Editing a minibinder against a halobacterial acyl-CoA dehydrogenase/oxidase domain protein

The starting design is a 90-residue minibinder that lays its second and third helices against a helical face of its target, an acyl-CoA dehydrogenase/oxidase C-terminal domain-containing protein from Halobacteria.

Target sequence: MTWVKFPDGLGTVIVDFDDPGVEVSNHYTNMAGHEQTHYYMEDVVIPPENVLTRGEDAFKEQLKALNWERLAVASISNTWALAALEHALEYAQDREQFGQPIAEFQGLEWKLSEMVTHLEASRALTYRAAEDAVARGRVPDPLQTGAANLFSGQTAETVISEALQICGANGYQQGHPLEYLYRLQRGWRFAGGTDEVQKNTIARWLKRGGAPSLLN

Starting design: MKEEVKKALKLLKKFLEKHGRERAFEDASFQFINLVNSEDFAPYQFKIFINLLDDIALGKSDESIIKKIDEILKALDEGDDEKVLKIVNR

On binder helix 2, F25, F30, F32 and I33 cover a largely nonpolar patch that includes target A72, I76, W80 and W188. On helix 3, F46 lies among target W68, L71, S75 and A130, while binder D54 forms a salt bridge with target R123. All structures and changes in binding here come from computation, not measurement. Each mutant is made from, and compared with, the best binder so far, called the reference.

1. The first mutant changes F to Q at position 25 and F to Y at position 32. Binder F25 touches target T79 and W80, and F32 touches target A72 and I76. Predicted binding is about the same, and the reference stays. Q25 keeps only W80, while Y32 keeps both partners, suggesting that these sites tolerate some uncharged polarity.

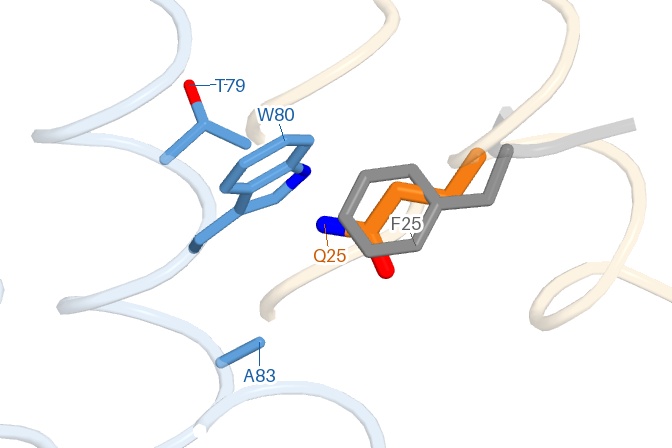
F to Q at position 25, with the old side chain gray, the new one orange, and target T79, W80 and A83 blue. In every panel, a dashed line is a polar contact in that particular model; a bond that most other predictions lack is treated as absent in the text.

2. The edits are V to S at position 36, which contacts target W68, E69 and A72, and P to Y at position 43, which contacts target V134. The mutant outperforms in silico and becomes the reference. S36 retains only E69, but Y43 spreads over target A130, E131 and V134, hydrogen bonding to E131. That wider coverage may help, though neither edit is tested alone.

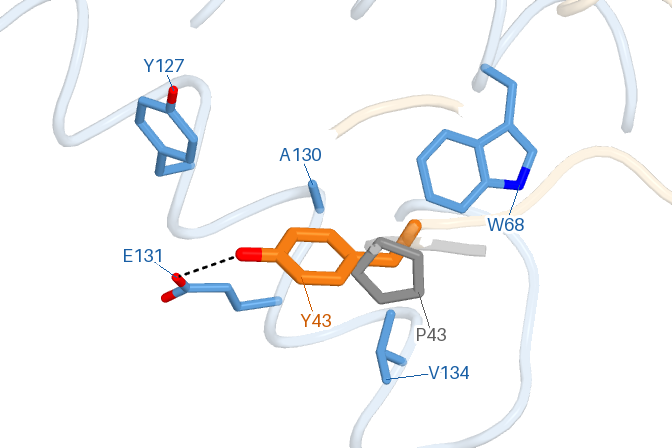
P to Y at position 43, beside target A130, E131 and V134.

3. Changing L to S at position 53 replaces a helix 3 side chain that rests against target T79. This is predicted to weaken binding greatly, and the binder can no longer be placed reliably. Serine is probably too small and polar to fill the leucine's space.

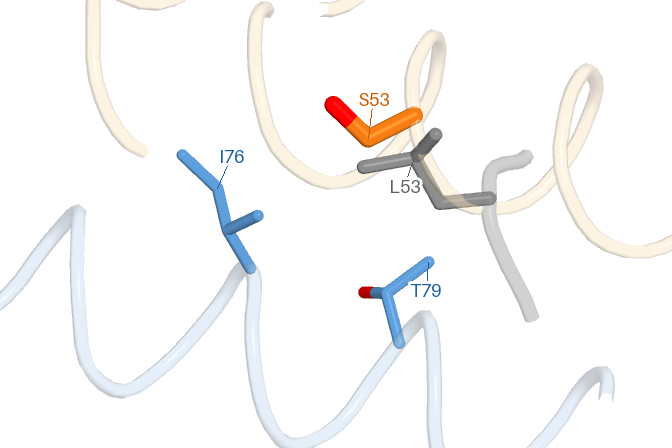
L to S at position 53, near target I76 and T79.

4. Next is Y to G at position 43, where the ring meets target A130, E131 and V134. The prediction comes out about level, so the reference keeps its tyrosine. Glycine only grazes target W68 and V134, which implies that the ring's contacts are largely dispensable.

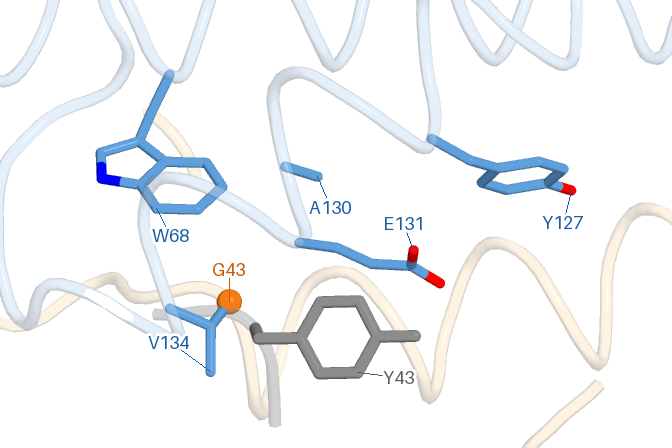
Y to G at position 43, with target W68, A130, E131 and V134.

5. Three edits come together: Y to I at position 43, F to L at position 46 and D to S at position 54. Y43 lies by target E131 and V134, F46 sits among target W68, L71, S75, Y127 and A130, and D54 bonds to target T79 and R123. The mutant falls far behind in the prediction, with no dependable binding arrangement. Losing the F46 ring or the D54 salt bridge could be responsible, but the effects cannot be separated.

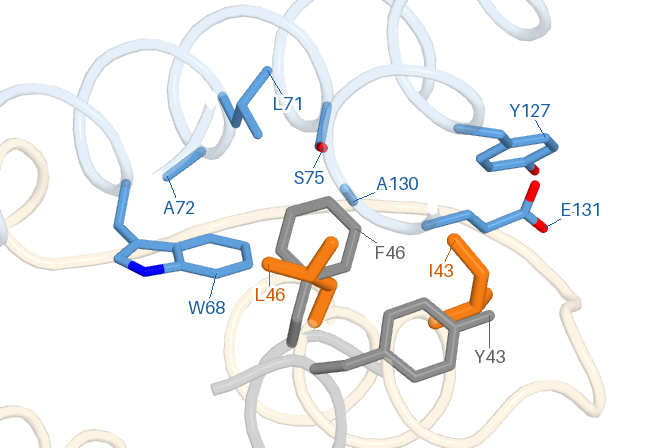
F to L at position 46 and Y to I at position 43, among target W68, L71, S75, Y127 and E131.

6. This mutant pairs E to K at position 22, next to target Y180, with F to D at position 32, over target A72, S75 and I76. It underperforms badly in silico, and its placement is uncertain. A carboxylate on that mostly nonpolar patch is a likely cost, although the charge reversal at 22 may contribute.

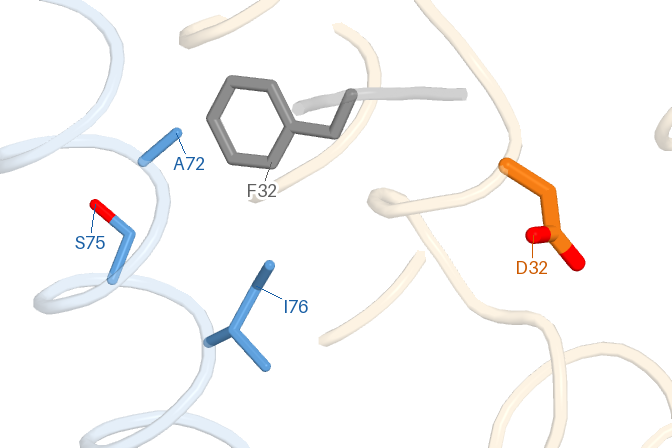
F to D at position 32, overlaid on the reference pose, with target A72, S75 and I76.

7. The edit Y to D at position 43 replaces the ring that hydrogen bonds to target E131. Binding is predicted to weaken sharply, and no trustworthy pose emerges. Since glycine is tolerated here, the likely cause is the new negative charge beside E131, more than the missing ring.

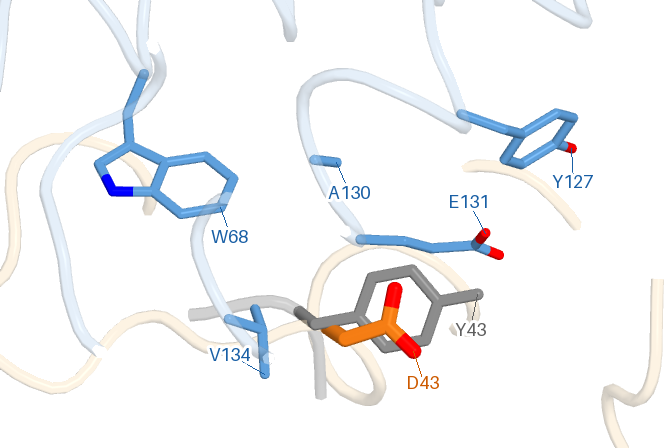
Y to D at position 43, near target A130, E131 and V134.

8. With F to A at position 32, a methyl group replaces the side chain covering target A72, S75 and I76. The mutant comes out behind in the prediction. A32 makes no lasting contact, the binder shifts, and its S29 and I33 both leave target I76. The ring apparently helps seat helix 2, a job tyrosine also seems able to do.

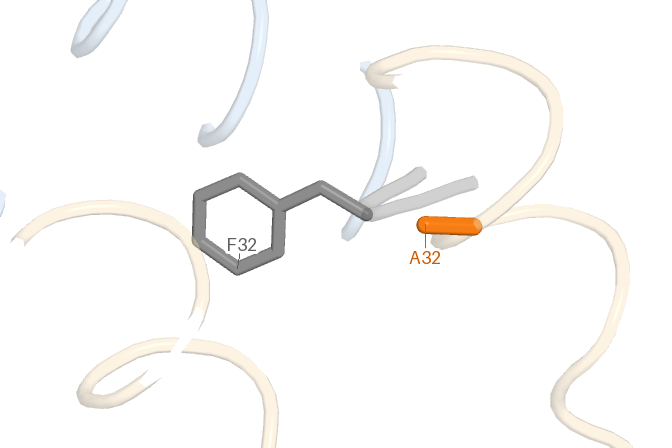
F to A at position 32, with the reference binder overlaid on the new pose and no target residue near enough to draw.

9. Here Y to N at position 43 accompanies I to Y at position 50. Y43 covers target A130, E131 and V134, and I50 fits against target S75 and Y127. In silico the pair underperforms by a wide margin, leaving no credible pose. Tyrosine may be too bulky for position 50, though asparagine at 43 could share the blame.

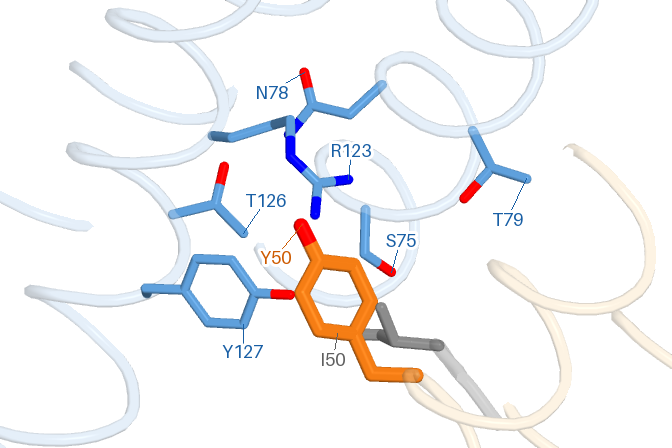
I to Y at position 50, among target S75, T79, R123 and Y127.

10. The single edit is I to Y at position 33, where isoleucine touches target I76 and W188. It is predicted to strengthen binding greatly and is carried forward. Y33 keeps W188, reaches target V73 and hydrogen bonds to target E69. Elsewhere, binder S29 gains a hydrogen bond to target W80, while binder Y43 loses its bond to E131. The longer aromatic side chain plausibly suits a site with nonpolar walls and an acidic edge.

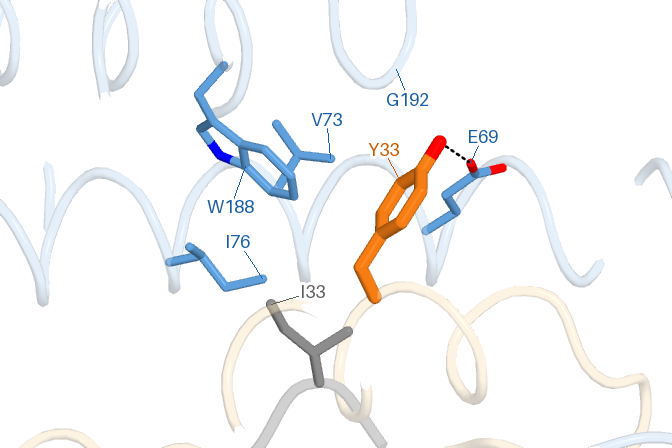
I to Y at position 33, with target E69, V73, I76 and W188.

11. This mutant combines F to M at position 25, against target T79, W80 and A83, with I to V at position 50, against target S75 and Y127. It comes out ahead in the prediction and is the new reference. M25 keeps the same partners, V50 keeps only Y127, and binder E22 gains a hydrogen bond to target H87. Flexible methionine or smaller valine may let the helices settle better, but the contacts give no clear explanation.

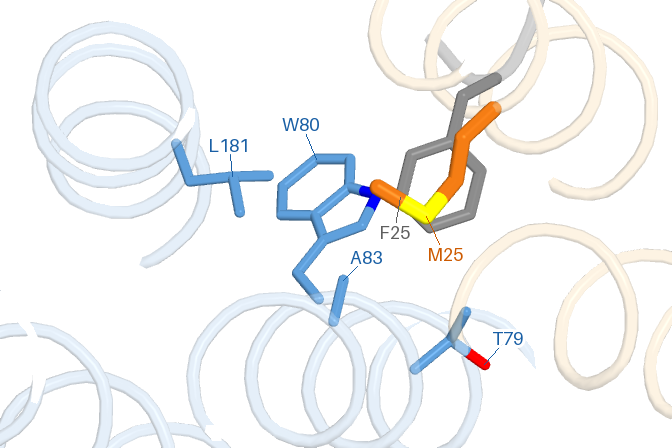
F to M at position 25, beside target T79, W80 and A83.

12. The edits are R to K at position 21, F to G at position 32 and L to F at position 58. R21 has no regular target partner, F32 covers target A72, S75 and I76, and L58 touches target L82. Predicted binding weakens severely, and the complex cannot be modelled with confidence. Given the alanine result, glycine at 32 is the leading suspect, though it is not isolated.

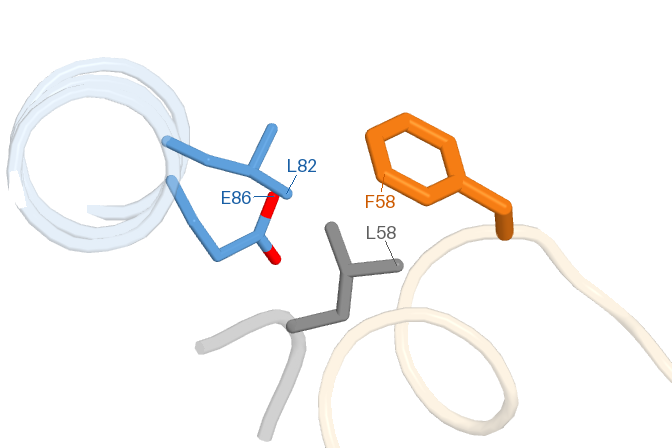
L to F at position 58, overlaid on the reference pose, near target L82 and E86.

13. In the loop between the binding helices, A to E at position 42 alters a residue that touches target W68. The mutant performs about equally in silico and is not kept. E42 forms salt bridges with target K64 and R138, but such pairs may only repay the cost of taking charges out of water.

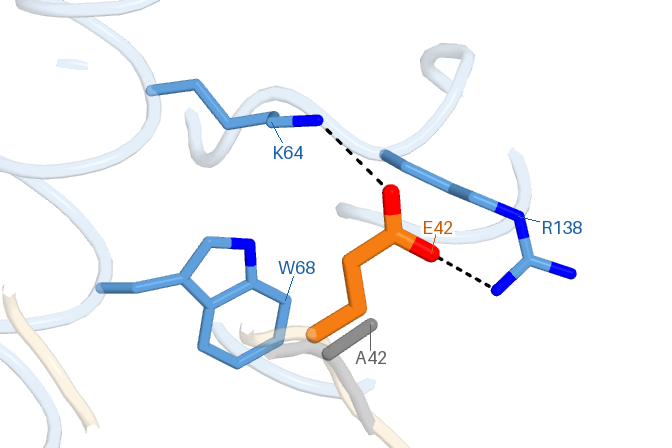
A to E at position 42, with target K64, W68 and R138.

14. Now A to E at position 42 joins N to G at position 37 and N to G at position 51. A42 contacts target W68, N37 brushes target A65 and E69, and N51 has no stable target contact. Together they outperform the reference in silico, and all three are kept. E42 bridges to target K64 and R138 while also touching W68, and binder E39 gains a backbone hydrogen bond to K64. Since E42 alone changes little, one or both glycines seem to matter, perhaps by letting the loop adjust; their own scant contacts do not explain it.

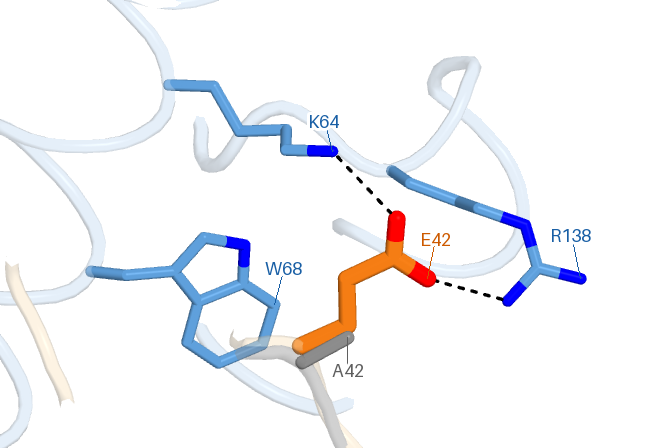
A to E at position 42 in the triple mutant, beside target K64, W68 and R138.

15. The edit S to A at position 29 concerns a serine that lies against target I76 and W80 and hydrogen bonds to the latter. The prediction puts this mutant behind. Alanine touches both residues but cannot make the bond, and binder M25 and F30 lose target A83 and W188 respectively. The hydroxyl probably helps hold helix 2 in position.

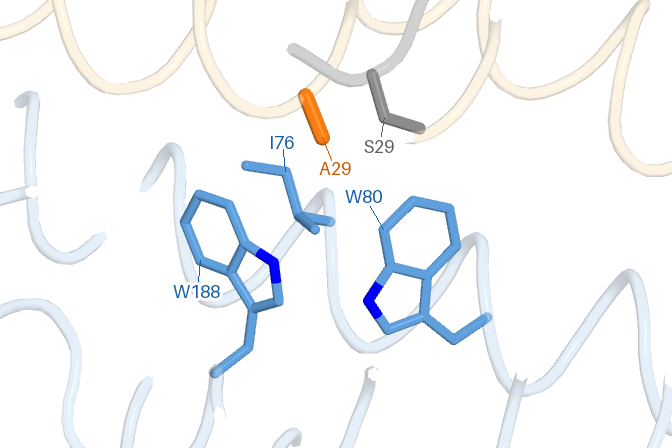
S to A at position 29, near target I76, W80 and W188.

16. This mutant has E to Q at position 22, which contacts target P177 and Y180, and I to A at position 69, a helix 4 site with no consistent target contact. Predicted binding hardly moves, and the reference stands. Q22 keeps both neighbours, so the negative charge there appears unnecessary.

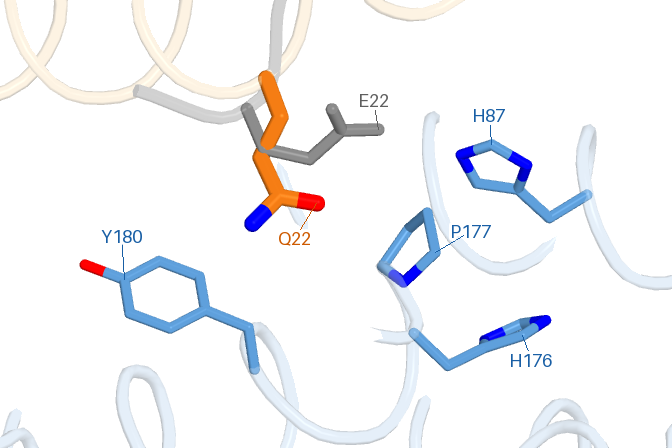
E to Q at position 22, with target H87, P177 and Y180.

The best design is mutant 14, which comes out far ahead of the start in the prediction. It carries M25, Y33, S36, G37, E42, Y43, V50 and G51, and its interface is modelled with confidence.

Final design: MKEEVKKALKLLKKFLEKHGRERAMEDASFQFYNLSGSEDFEYYQFKIFVGLLDDIALGKSDESIIKKIDEILKALDEGDDEKVLKIVNR

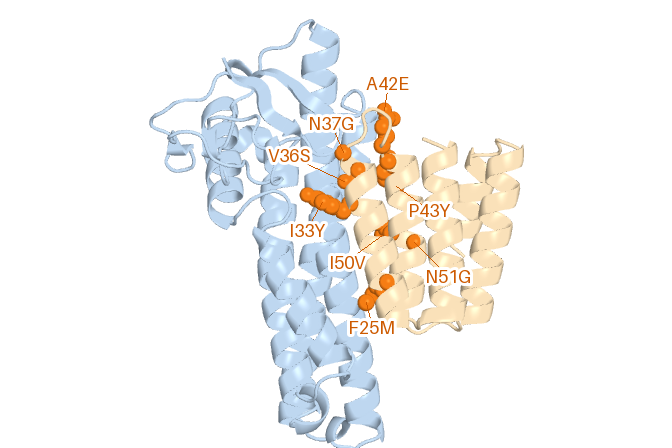
The final complex, with the target pale blue, the binder pale orange and side chains that differ from the start as orange spheres.

Against this target, the predictions favor aromatic side chains on binder helix 2: a ring at 32 over target A72 and I76, and tyrosine at 33 against target E69, V73 and W188. They also favor a small hydrogen-bonding residue at 29, beside target W80. On helix 3, they favor leucine over serine at 53. The best design also keeps F46 in its mostly nonpolar pocket and D54 paired with target R123, though neither is tested alone.

Methionine at 25 with valine at 50 is favored as a pair, and glutamate at 42, facing target K64 and R138, only alongside the glycine edits. The predictions argue against a small side chain at 32 and aspartate at 43 near target E131. Less certainly, since the evidence comes from combined edits, they also disfavor an acid at 32 and a bulky ring at 50.